# Substitutions in a minibinder against a Cytophagales AraC effector-binding domain

A tryptophan, set on a helix near several strand tyrosines and a glutamate, is the landmark of this binding site. The target is an AraC effector-binding domain-containing protein from Cytophagales, possibly just one domain of it, and the binder is an 88-residue minibinder. All structures and binding effects here are computed, and none is measured.

Target sequence: MTTQTTALMIAPESLSVATTVPFMALTFSTRATLLTLNQHNHVPGELYTEAEQLGLTPTGPIQYIYAGVSGDETNEFGLEIVLPVAHTQAKPFGFSLKTFAPFRCVSYEYTGPWDELPAVYDALFPAFYQAGHKYNGHIREVYTATDFDNPNNHVTEIQVGLV

Starting binder: RRRRFRAFTDEDYRRIRDLVEEAYENGDVDGGLEAAFDYAARVFADDYDGDPDDFYDEYLSGPDAWDFFMFLKFLALYLYLYLRQLRQ

Structure prediction before any mutation:
């Protein structure tokens, strides 16, 4: 019996398979590594600012979309930070409008502060593989609910792409 | 004209790494991480171009809160990767 600090554990049977609905979003796109992600922290606020200036109402929460991401901090991948909006003829000036296709994934809902997310991923991927799934290299982080006065109340949906 | 905090300097990152490494060597990783985040939060509050007492009310209640909390998220990732390196 050990009394060592226990890691967060996620039961494989608690993981849900889902397919997302398509959406249009105001979009920032770049190349990143795990070590350069912090260069874009201003983008969510700017997406809301541009949407307001265009007269657009968001239809969903901010998402961070990772294409080709792994635990290797030197691996370069695609990063998109997006704000879903209704279909529009508006012409964006700082970002682009893009349609996102349905995404087949394992969906896991995390309630808590964002700085614990690395530990959440550390528990999620073993459970994902133990459930028999194959990872396709794509992740979407959906910031379903934010509570900046009480960060323990944040709700983030992690969507891990399925082959 | 969105407000931006200064980027963490190389010295800021070195100080945060030192806090975490010392705590790791003493078997108190959680305390070291807490100290690192307290340091980072202080750097942001001291760098705020308004009254520091207004920082939390104005910043954490508006859309600029994304910048601060995303910084904390990616600082956590940075430290997680550093701790992984130390364990090797």
């Amino acid at each position: 019996m050990t009394t060592q600090t226990t890691a967060l554990m996620i039961a494989p049977e608690s993981l849900s398979v889902a397919t997302t609905v398509p959406f249009m979003a105001l979009t920032f796109s770049t190349r990143a590594t795990l070590l350069t992600l912090n260069q874009h922290n201003h983008v969510p606020g700017e997406l809301y600012t541009e949407a307001e200036q265009l007269g657009l109402t968001p239809t969903g929460p901010i998402q961070y979309i990772y294409a080709g991401v792994s635990g290797d901090e030197t691996n370069e991948f695609g990063l998109e930070i997006v704000l879903p909006v209704a279909h529009t003829q508006a012409k964006p000036f700082g970002f682009s409008l893009k349609t996102f296709a349905p995404f087949r994934c394992v969906s896991y809902e995390y309630t808590g502060p964002w700085d614990e997310l690395p530990a959440v991923y550390d528990a999620l991927f073993p459970a994902f593989y133990q459930a028999g799934h194959k990872y396709n290299g794509h992740i979407r982080e959906v910031y379903t609910a934010t509570d900046f006065d009480n960060p323990n109340n944040h709700v983030t949906e992690i969507q891990v792409g399925l082959v | 004209r969105r407000r931006r905090f200064r980027a963490f300097t190389d010295e800021d990152y070195r100080r945060i790494r030192d806090l975490v490494e010392e705590a790791y060597e003493n078997g108190d990783v959680d305390g070291g991480l807490e100290a690192a985040f307290d340091y980072a939060a202080r750097v942001f509050a001291d760098d705020y171009d308004g009254d520091p007492d207004d920082f939390y009310d104005e910043y954490l209640s508006g859309p600029d809160a994304w910048d601060f909390f995303m910084f904390l998220k990616f600082l956590a990732l940075y430290l997680y990767l550093y701790l992984r390196q130390l364990r090797q």

The binder's fourth helix supplies most of the starting contacts, with Trp66, Phe69, Met70 and Lys73 gathered around that landmark, target Trp114. Near the binder's N-terminus, Arg2 and Arg4 reach the helix carrying target His42 and Glu46. Each step modifies the incumbent, meaning the best design so far, and is judged against it.

## Step 1: positions 65 and 74

Changing alanine 65 to leucine and phenylalanine 74 to methionine greatly weakens predicted binding. In the incumbent, both sit on the fourth helix, Ala65 against target Phe148 and Phe74 against target Leu37, Asn38 and Tyr64.

The variant cannot be placed reliably on the target, so there are no new contacts to read. Leucine might crowd Phe148, or methionine might be a poor replacement for a flat ring. The starting design stays.

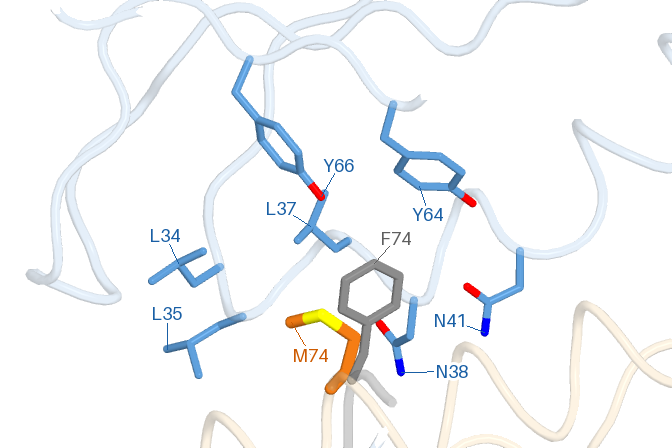
Phenylalanine 74 to methionine near target Leu37, Asn38 and Tyr64, with the old side chain gray, the new one orange and target residues blue. Dashes in these pictures mark polar contacts in a single prediction; a bond that most other predictions lack is treated as absent in the text.

## Step 2: positions 55 and 80

With phenylalanine 55 to leucine and tyrosine 80 to arginine, one would expect much weaker binding than the incumbent's. Binder Phe55, on the third helix, has no lasting contact with the target. Tyr80, on the fourth, rests against target Pro118 and Asp122 and hydrogen-bonds to the latter.

Arginine looks like a natural partner for that aspartate, but no dependable complex emerges. Either substitution could be responsible, and both are discarded.

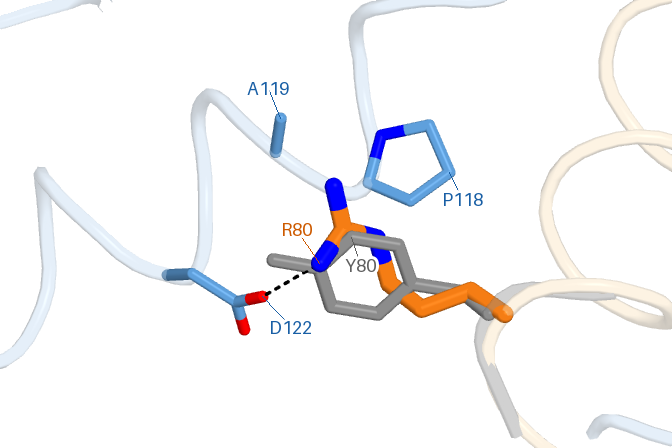
Tyrosine 80 to arginine beside target Pro118, Ala119 and Asp122.

## Step 3: position 84

The arginine 84 to tyrosine variant probably binds far worse. Binder Arg84, late in the fourth helix, hydrogen-bonds to the backbone of target Gly71 and forms a salt bridge with target Glu73.

Tyrosine has no positive charge to offer the glutamate, and its stiff ring cannot follow arginine's path. That is a plausible explanation, though the variant's position on the target is too uncertain to confirm it. Arg84 stays.

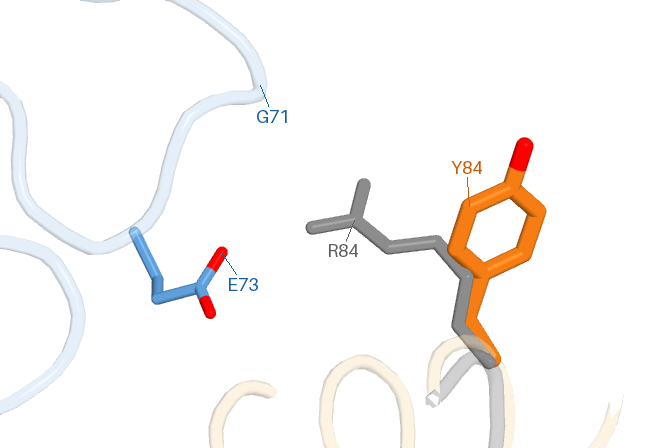
Arginine 84 to tyrosine near target Gly71 and Glu73.

## Step 4: position 67

With aspartate 67 to glutamine, predicted affinity increases. On the binder's fourth helix, Asp67 touches target Asn41, whereas Gln67 reaches both Asn41 and His42. Binder Phe71 also settles against target Asn38, while binder Tyr13 loses its hydrogen bond to Asn38 and Tyr80 loses touch with target Pro118.

Glutamine is longer and neutral, so it may cover this polar patch without the cost of partly burying a charge. This variant becomes the incumbent.

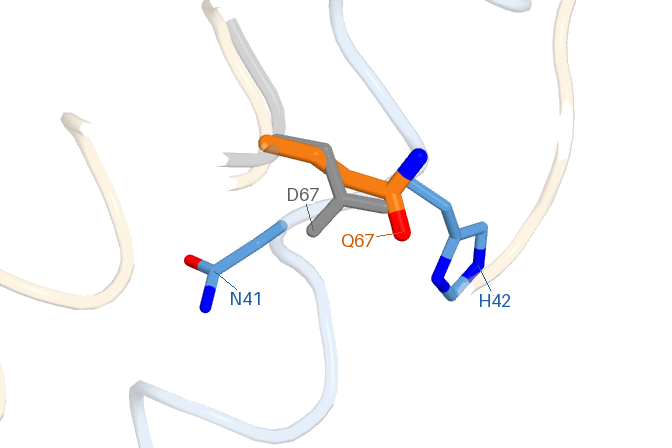
Aspartate 67 to glutamine beside target Asn41 and His42.

## Step 5: positions 4 and 75

Arginine 4 to methionine with leucine 75 to glutamate is a variant to drop, as it is predicted to bind far worse. Arg4, in the binder's opening loop, lies against target His42 and forms a salt bridge with Glu46. Met4 keeps neither contact, and binder Arg2 also lets go of target Gly45 and Thr49.

On the fourth helix, Glu75 hydrogen-bonds to target Asn38, which Leu75 only grazes. Binder Tyr13 also engages Asn38, and Tyr80 returns to target Pro118. These gains may be too little to pay for the detached loop, although Glu75 could carry its own cost.

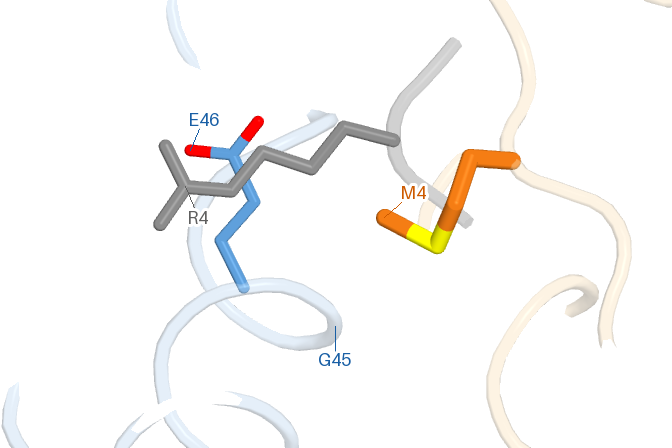
Arginine 4 to methionine near target Gly45 and Glu46, with the old binder laid onto the new pose.

## Step 6: positions 63 and 74

Proline 63 to histidine, together with phenylalanine 74 to tyrosine, badly hurts computed binding. Binder Pro63, early in the fourth helix, only brushes target Phe148, while Phe74 fits against target Leu37, Asn38 and Tyr64.

No trustworthy arrangement is found for the variant. The added hydroxyl may lack room or a partner, or losing proline may alter the start of the helix. The incumbent stands.

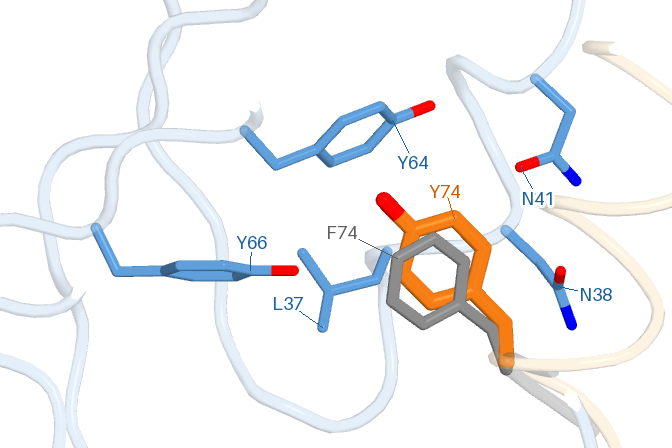
Phenylalanine 74 to tyrosine near target Leu37, Asn38 and Tyr64, with the variant laid onto the earlier design's pose.

## Step 7: positions 70 and 75

Changing methionine 70 to leucine and leucine 75 to arginine sharply weakens predicted binding. Binder Met70 lies at the heart of the interface among target Asn41, Tyr64, Trp114 and Tyr143. Leu75 is peripheral, just skimming target Asn38.

The modelling leaves the variant's placement unresolved. Branched leucine may not thread between the rings as methionine does, but the arginine cannot be cleared of blame. Neither is kept.

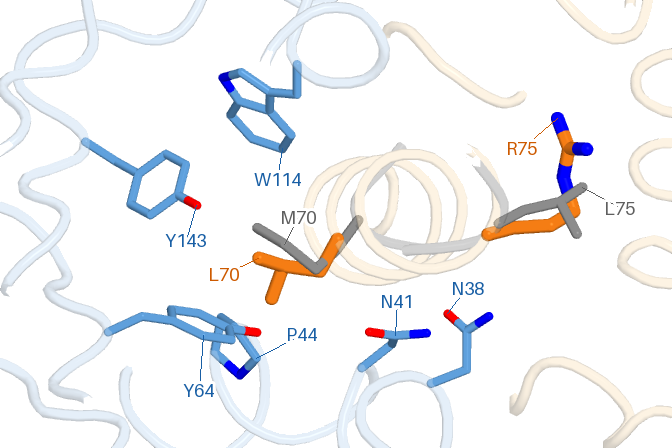
Methionine 70 to leucine and leucine 75 to arginine near target Asn38, Tyr64, Trp114 and Tyr143, with the variant laid onto the earlier design's pose.

## Step 8: positions 2 and 74

Given arginine 2 to glutamate and phenylalanine 74 to asparagine, one would expect a far looser complex. Binder Arg2 hydrogen-bonds to target Thr49 and the Gly45 backbone, whereas Glu2 puts a negative charge near target Glu46, which should repel it.

Binder Asn74 hydrogen-bonds to target Asn41 and the Leu37 backbone but gives up the ring's contacts with Asn38 and Tyr64. Binder Lys73 also loses its hydrogen bond to target Tyr143, and Arg84 its salt bridge to target Glu73. Both substitutions are suspect, and both are set aside.

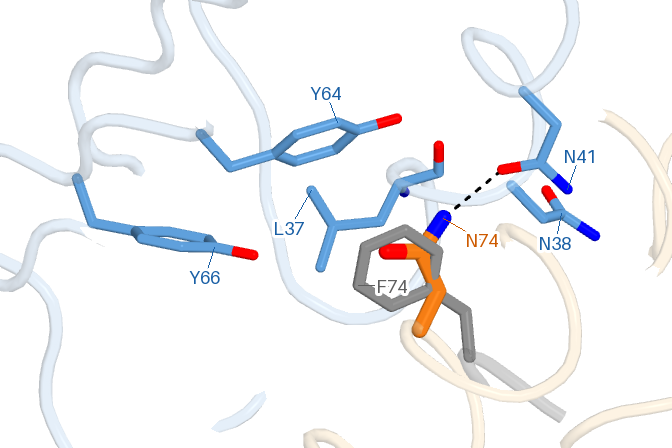
Phenylalanine 74 to asparagine among target Leu37, Asn38, Asn41 and Tyr64.

## Step 9: positions 30 and 66

The variant with aspartate 30 to histidine and tryptophan 66 to leucine probably binds much worse. Asp30, on the binder's second helix, hydrogen-bonds to target Thr5. Binder Trp66 fills a broad pocket lined by target Pro44, Ile62, Trp114, Tyr143, Thr146 and Phe148.

Leucine would leave much of that pocket empty, making it the likelier culprit. However, the variant has no reliable docked structure and the histidine is not tested alone. The incumbent remains.

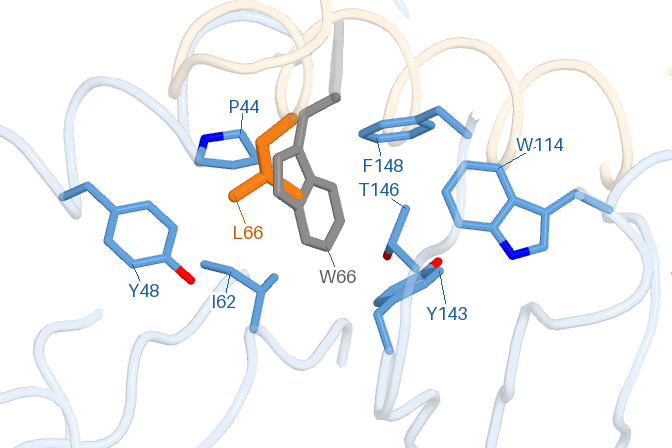
Tryptophan 66 to leucine among target Pro44, Ile62, Trp114, Tyr143 and Phe148.

## Step 10: positions 75 and 80

With leucine 75 to tyrosine and tyrosine 80 to lysine, predicted affinity falls steeply. Binder Tyr75, like the leucine, hardly reaches target Asn38. Where Tyr80 hydrogen-bonds to target Asp122, Lys80 forms a salt bridge and also hydrogen-bonds to the Pro118 backbone. Binder Leu81 and Gln85 pick up target Glu73, while binder Phe37 leaves target Asp115.

These contacts look attractive and do not explain the loss. An exposed salt bridge may barely repay the cost of shedding water, so its presence is no guarantee. The pair is rejected.

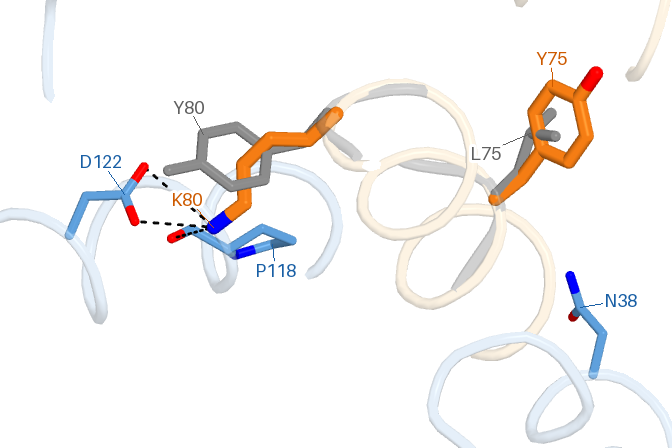
Tyrosine 80 to lysine and leucine 75 to tyrosine, with target Asn38, Pro118 and Asp122.

## Step 11: positions 62 and 80

Glycine 62 to glutamate with tyrosine 80 to methionine is a keeper, predicted to bind better. At the start of the binder's fourth helix, Glu62 only skims target Phe148, as the glycine does. Met80 trades tyrosine's contact with target Asp122 for a nonpolar one with Pro118. Binder Arg2 loses target Gly45, and Arg84 loses its salt bridge with target Glu73.

Methionine may suit the proline ring, and glutamate may steady the helix better than flexible glycine. The credit cannot be divided, and both join Gln67 in the new incumbent.

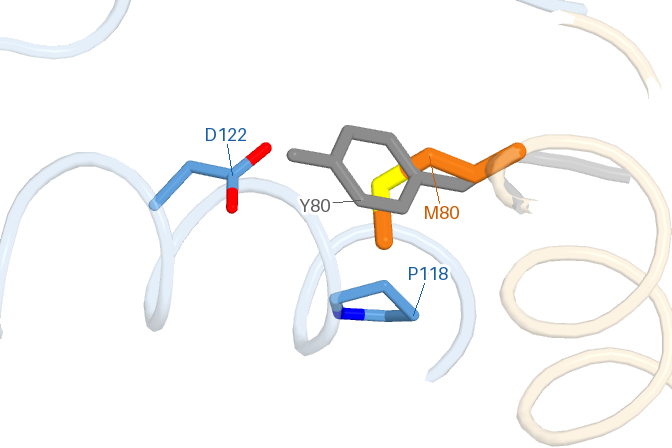
Tyrosine 80 to methionine beside target Pro118 and Asp122.

## Step 12: position 70

Methionine 70 to glutamine hurts computed binding. Binder Gln70 retains contact with target Asn41, Tyr64 and Trp114, and hydrogen-bonds to Tyr143 where methionine simply leans on it. Binder Phe74 shifts from target Leu37 and Tyr64 to Leu35, which binder Tyr78 stops touching.

The side chains are similar in length, so the likely trouble is a polar amide in aromatic surroundings, along with the disturbed packing next door. Met70 stays.

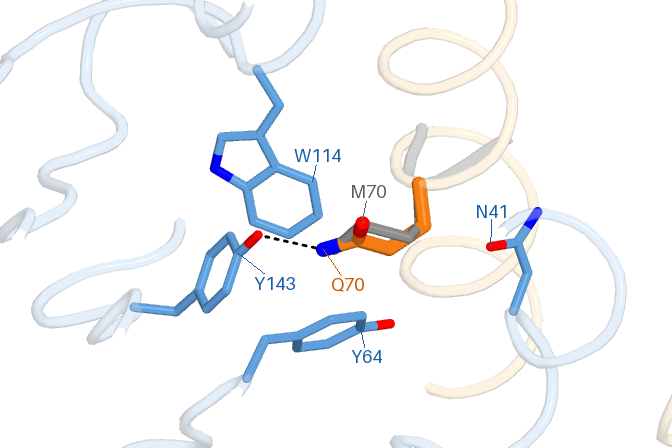
Methionine 70 to glutamine among target Asn41, Tyr64, Trp114 and Tyr143.

## Step 13: position 76

Alanine 76 to methionine weakens predicted binding. Ala76, on the binder's fourth helix, sits against target Asp115, and methionine extends the contact to Pro118. Far along the chain, binder Arg4 loses both target His42 and its salt bridge with Glu46.

The extra bulk may nudge the binder enough to loosen its opening loop. Alanine is retained.

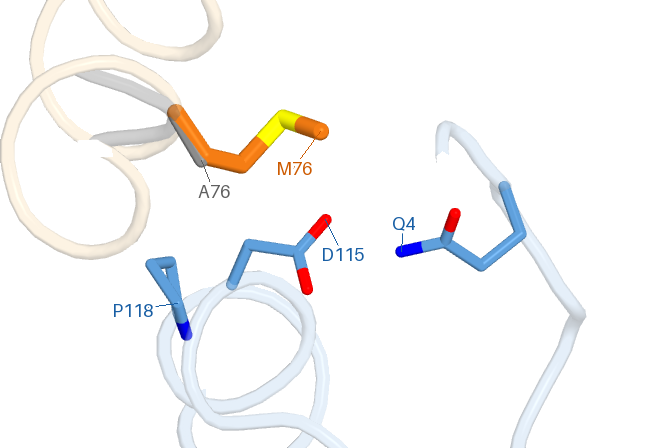
Alanine 76 to methionine near target Gln4, Asp115 and Pro118.

## Step 14: positions 9 and 55

With threonine 9 to serine and phenylalanine 55 to leucine, one would expect much poorer binding. Neither binder position, in a loop and the third helix respectively, holds a steady contact with the target before or after. Binder Pro63 gains target Gly45 and Met80 gains target Asp122, while Phe71 leaves target Asn38.

These shifts hardly explain so large a loss. Leu55 also appears in step 2, hinting that Phe55 supports the binder's own fold, but it is never changed alone. Both substitutions are dropped.

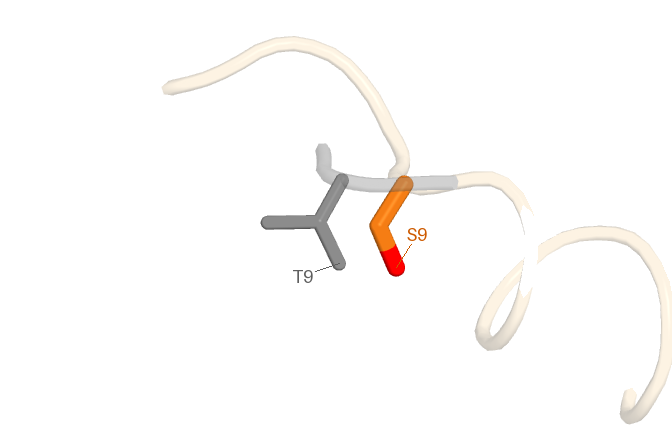
Threonine 9 to serine, with no target residue close enough to draw.

## Step 15: position 74

On its own, phenylalanine 74 to asparagine probably makes binding far worse. Binder Asn74 still touches target Leu37 and Asn38 and adds a hydrogen bond to Asn41, but it no longer reaches Tyr64.

This isolates one substitution from step 8 and suggests that a hydrogen bond cannot replace the ring's nonpolar surface. The methionine and tyrosine variants are consistent with a need for phenylalanine's particular shape, though each carries another substitution. Phe74 stays.

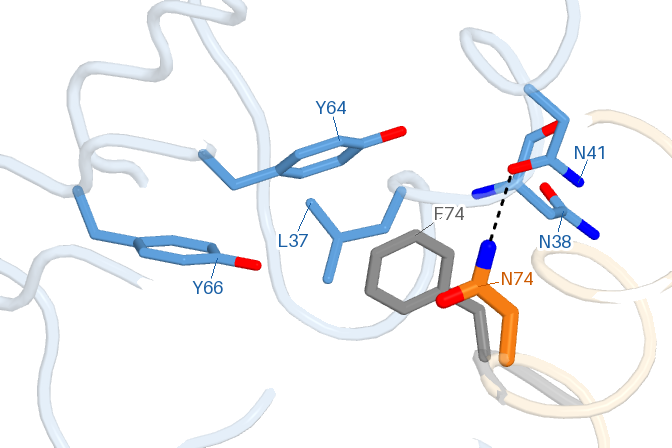
Phenylalanine 74 to asparagine near target Leu37, Asn38, Asn41 and Tyr64.

## Step 16: position 63

With proline 63 to aspartate, modelled affinity decreases. Both binder side chains make only glancing contact with target Gly45, and neighbouring binder Glu62 moves against target Phe148.

The contacts offer little explanation. Proline may help shape the start of the helix, which would also fit the histidine variant in step 6. The incumbent is unchanged.

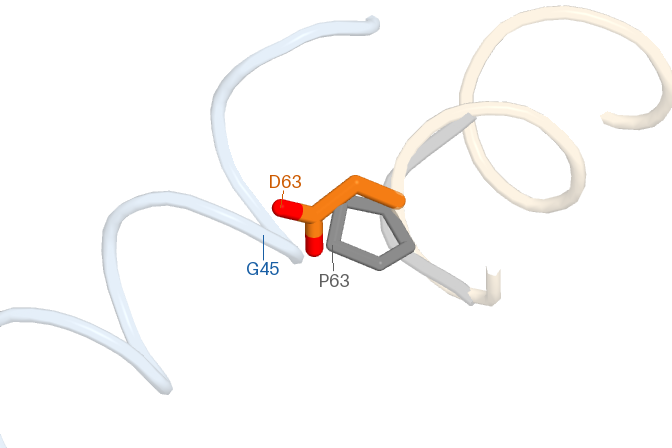
Proline 63 to aspartate near target Gly45.

## Step 17: position 6

Arginine 6 to serine is one to drop, with weaker predicted binding. Neither side chain, in the binder's opening loop, engages the target consistently, but binder Arg4 loses its salt bridge with target Glu46. Arg6 may help position the loop or add general attraction toward that acidic patch.

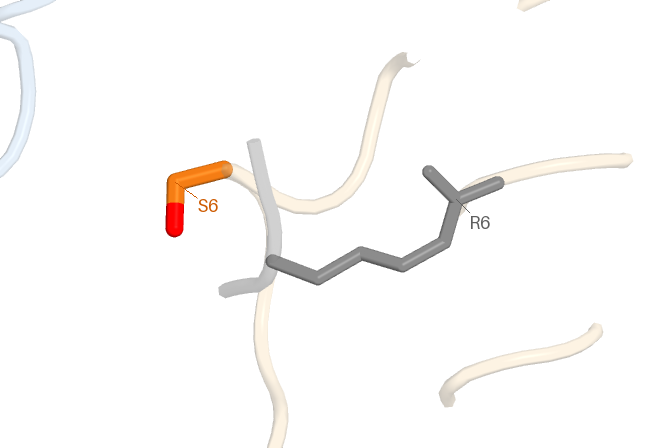
Arginine 6 to serine, with no target residue near enough to show.

## The resulting design

The best design overall is the incumbent from step 11, carrying glycine 62 to glutamate, aspartate 67 to glutamine and tyrosine 80 to methionine. It is predicted to bind far better than the start, with a confidently modelled interface.

Final binder: RRRRFRAFTDEDYRRIRDLVEEAYENGDVDGGLEAAFDYAARVFADDYDGDPDDFYDEYLSEPDAWQFFMFLKFLALYLMLYLRQLRQ

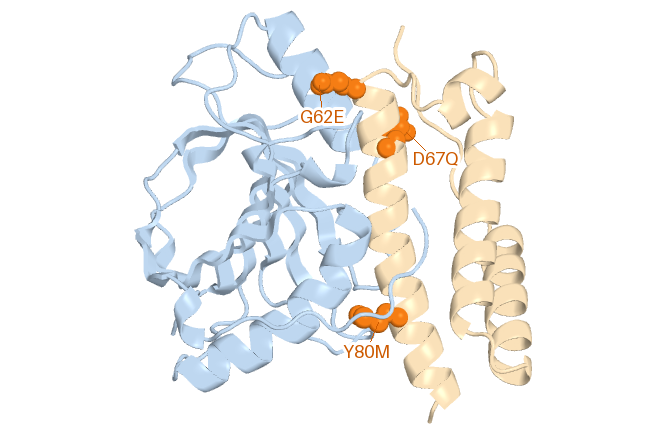
The whole final complex, with the target pale blue, the binder pale orange and side chains that differ from the start as orange spheres.

## What this target wants

The predictions favor a helix with large nonpolar side chains at its centre: binder Trp66 in the broad pocket, Phe69 and Met70 against target Trp114, and Phe74 against target Leu37 and Tyr64. Binder Lys73, never substituted here, adds a salt bridge to target Glu141 and hydrogen bonds to target Tyr66 and Tyr143.

Around that core, they favor neutral glutamine at binder position 67, small alanine at 76, proline at 63, and Glu62 together with Met80. Arginines at 2 and 4 complement target Glu46, apparently helped by Arg6. Arginine is also preferred over tyrosine at 84, where it ends up paired with target Asp122.

The predictions argue against polar amides at binder positions 70 and 74, extra bulk at 76, and removing positive charge from the opening loop. A new hydrogen bond or salt bridge is not enough reason to keep a substitution, and a residue that never touches the target may still matter.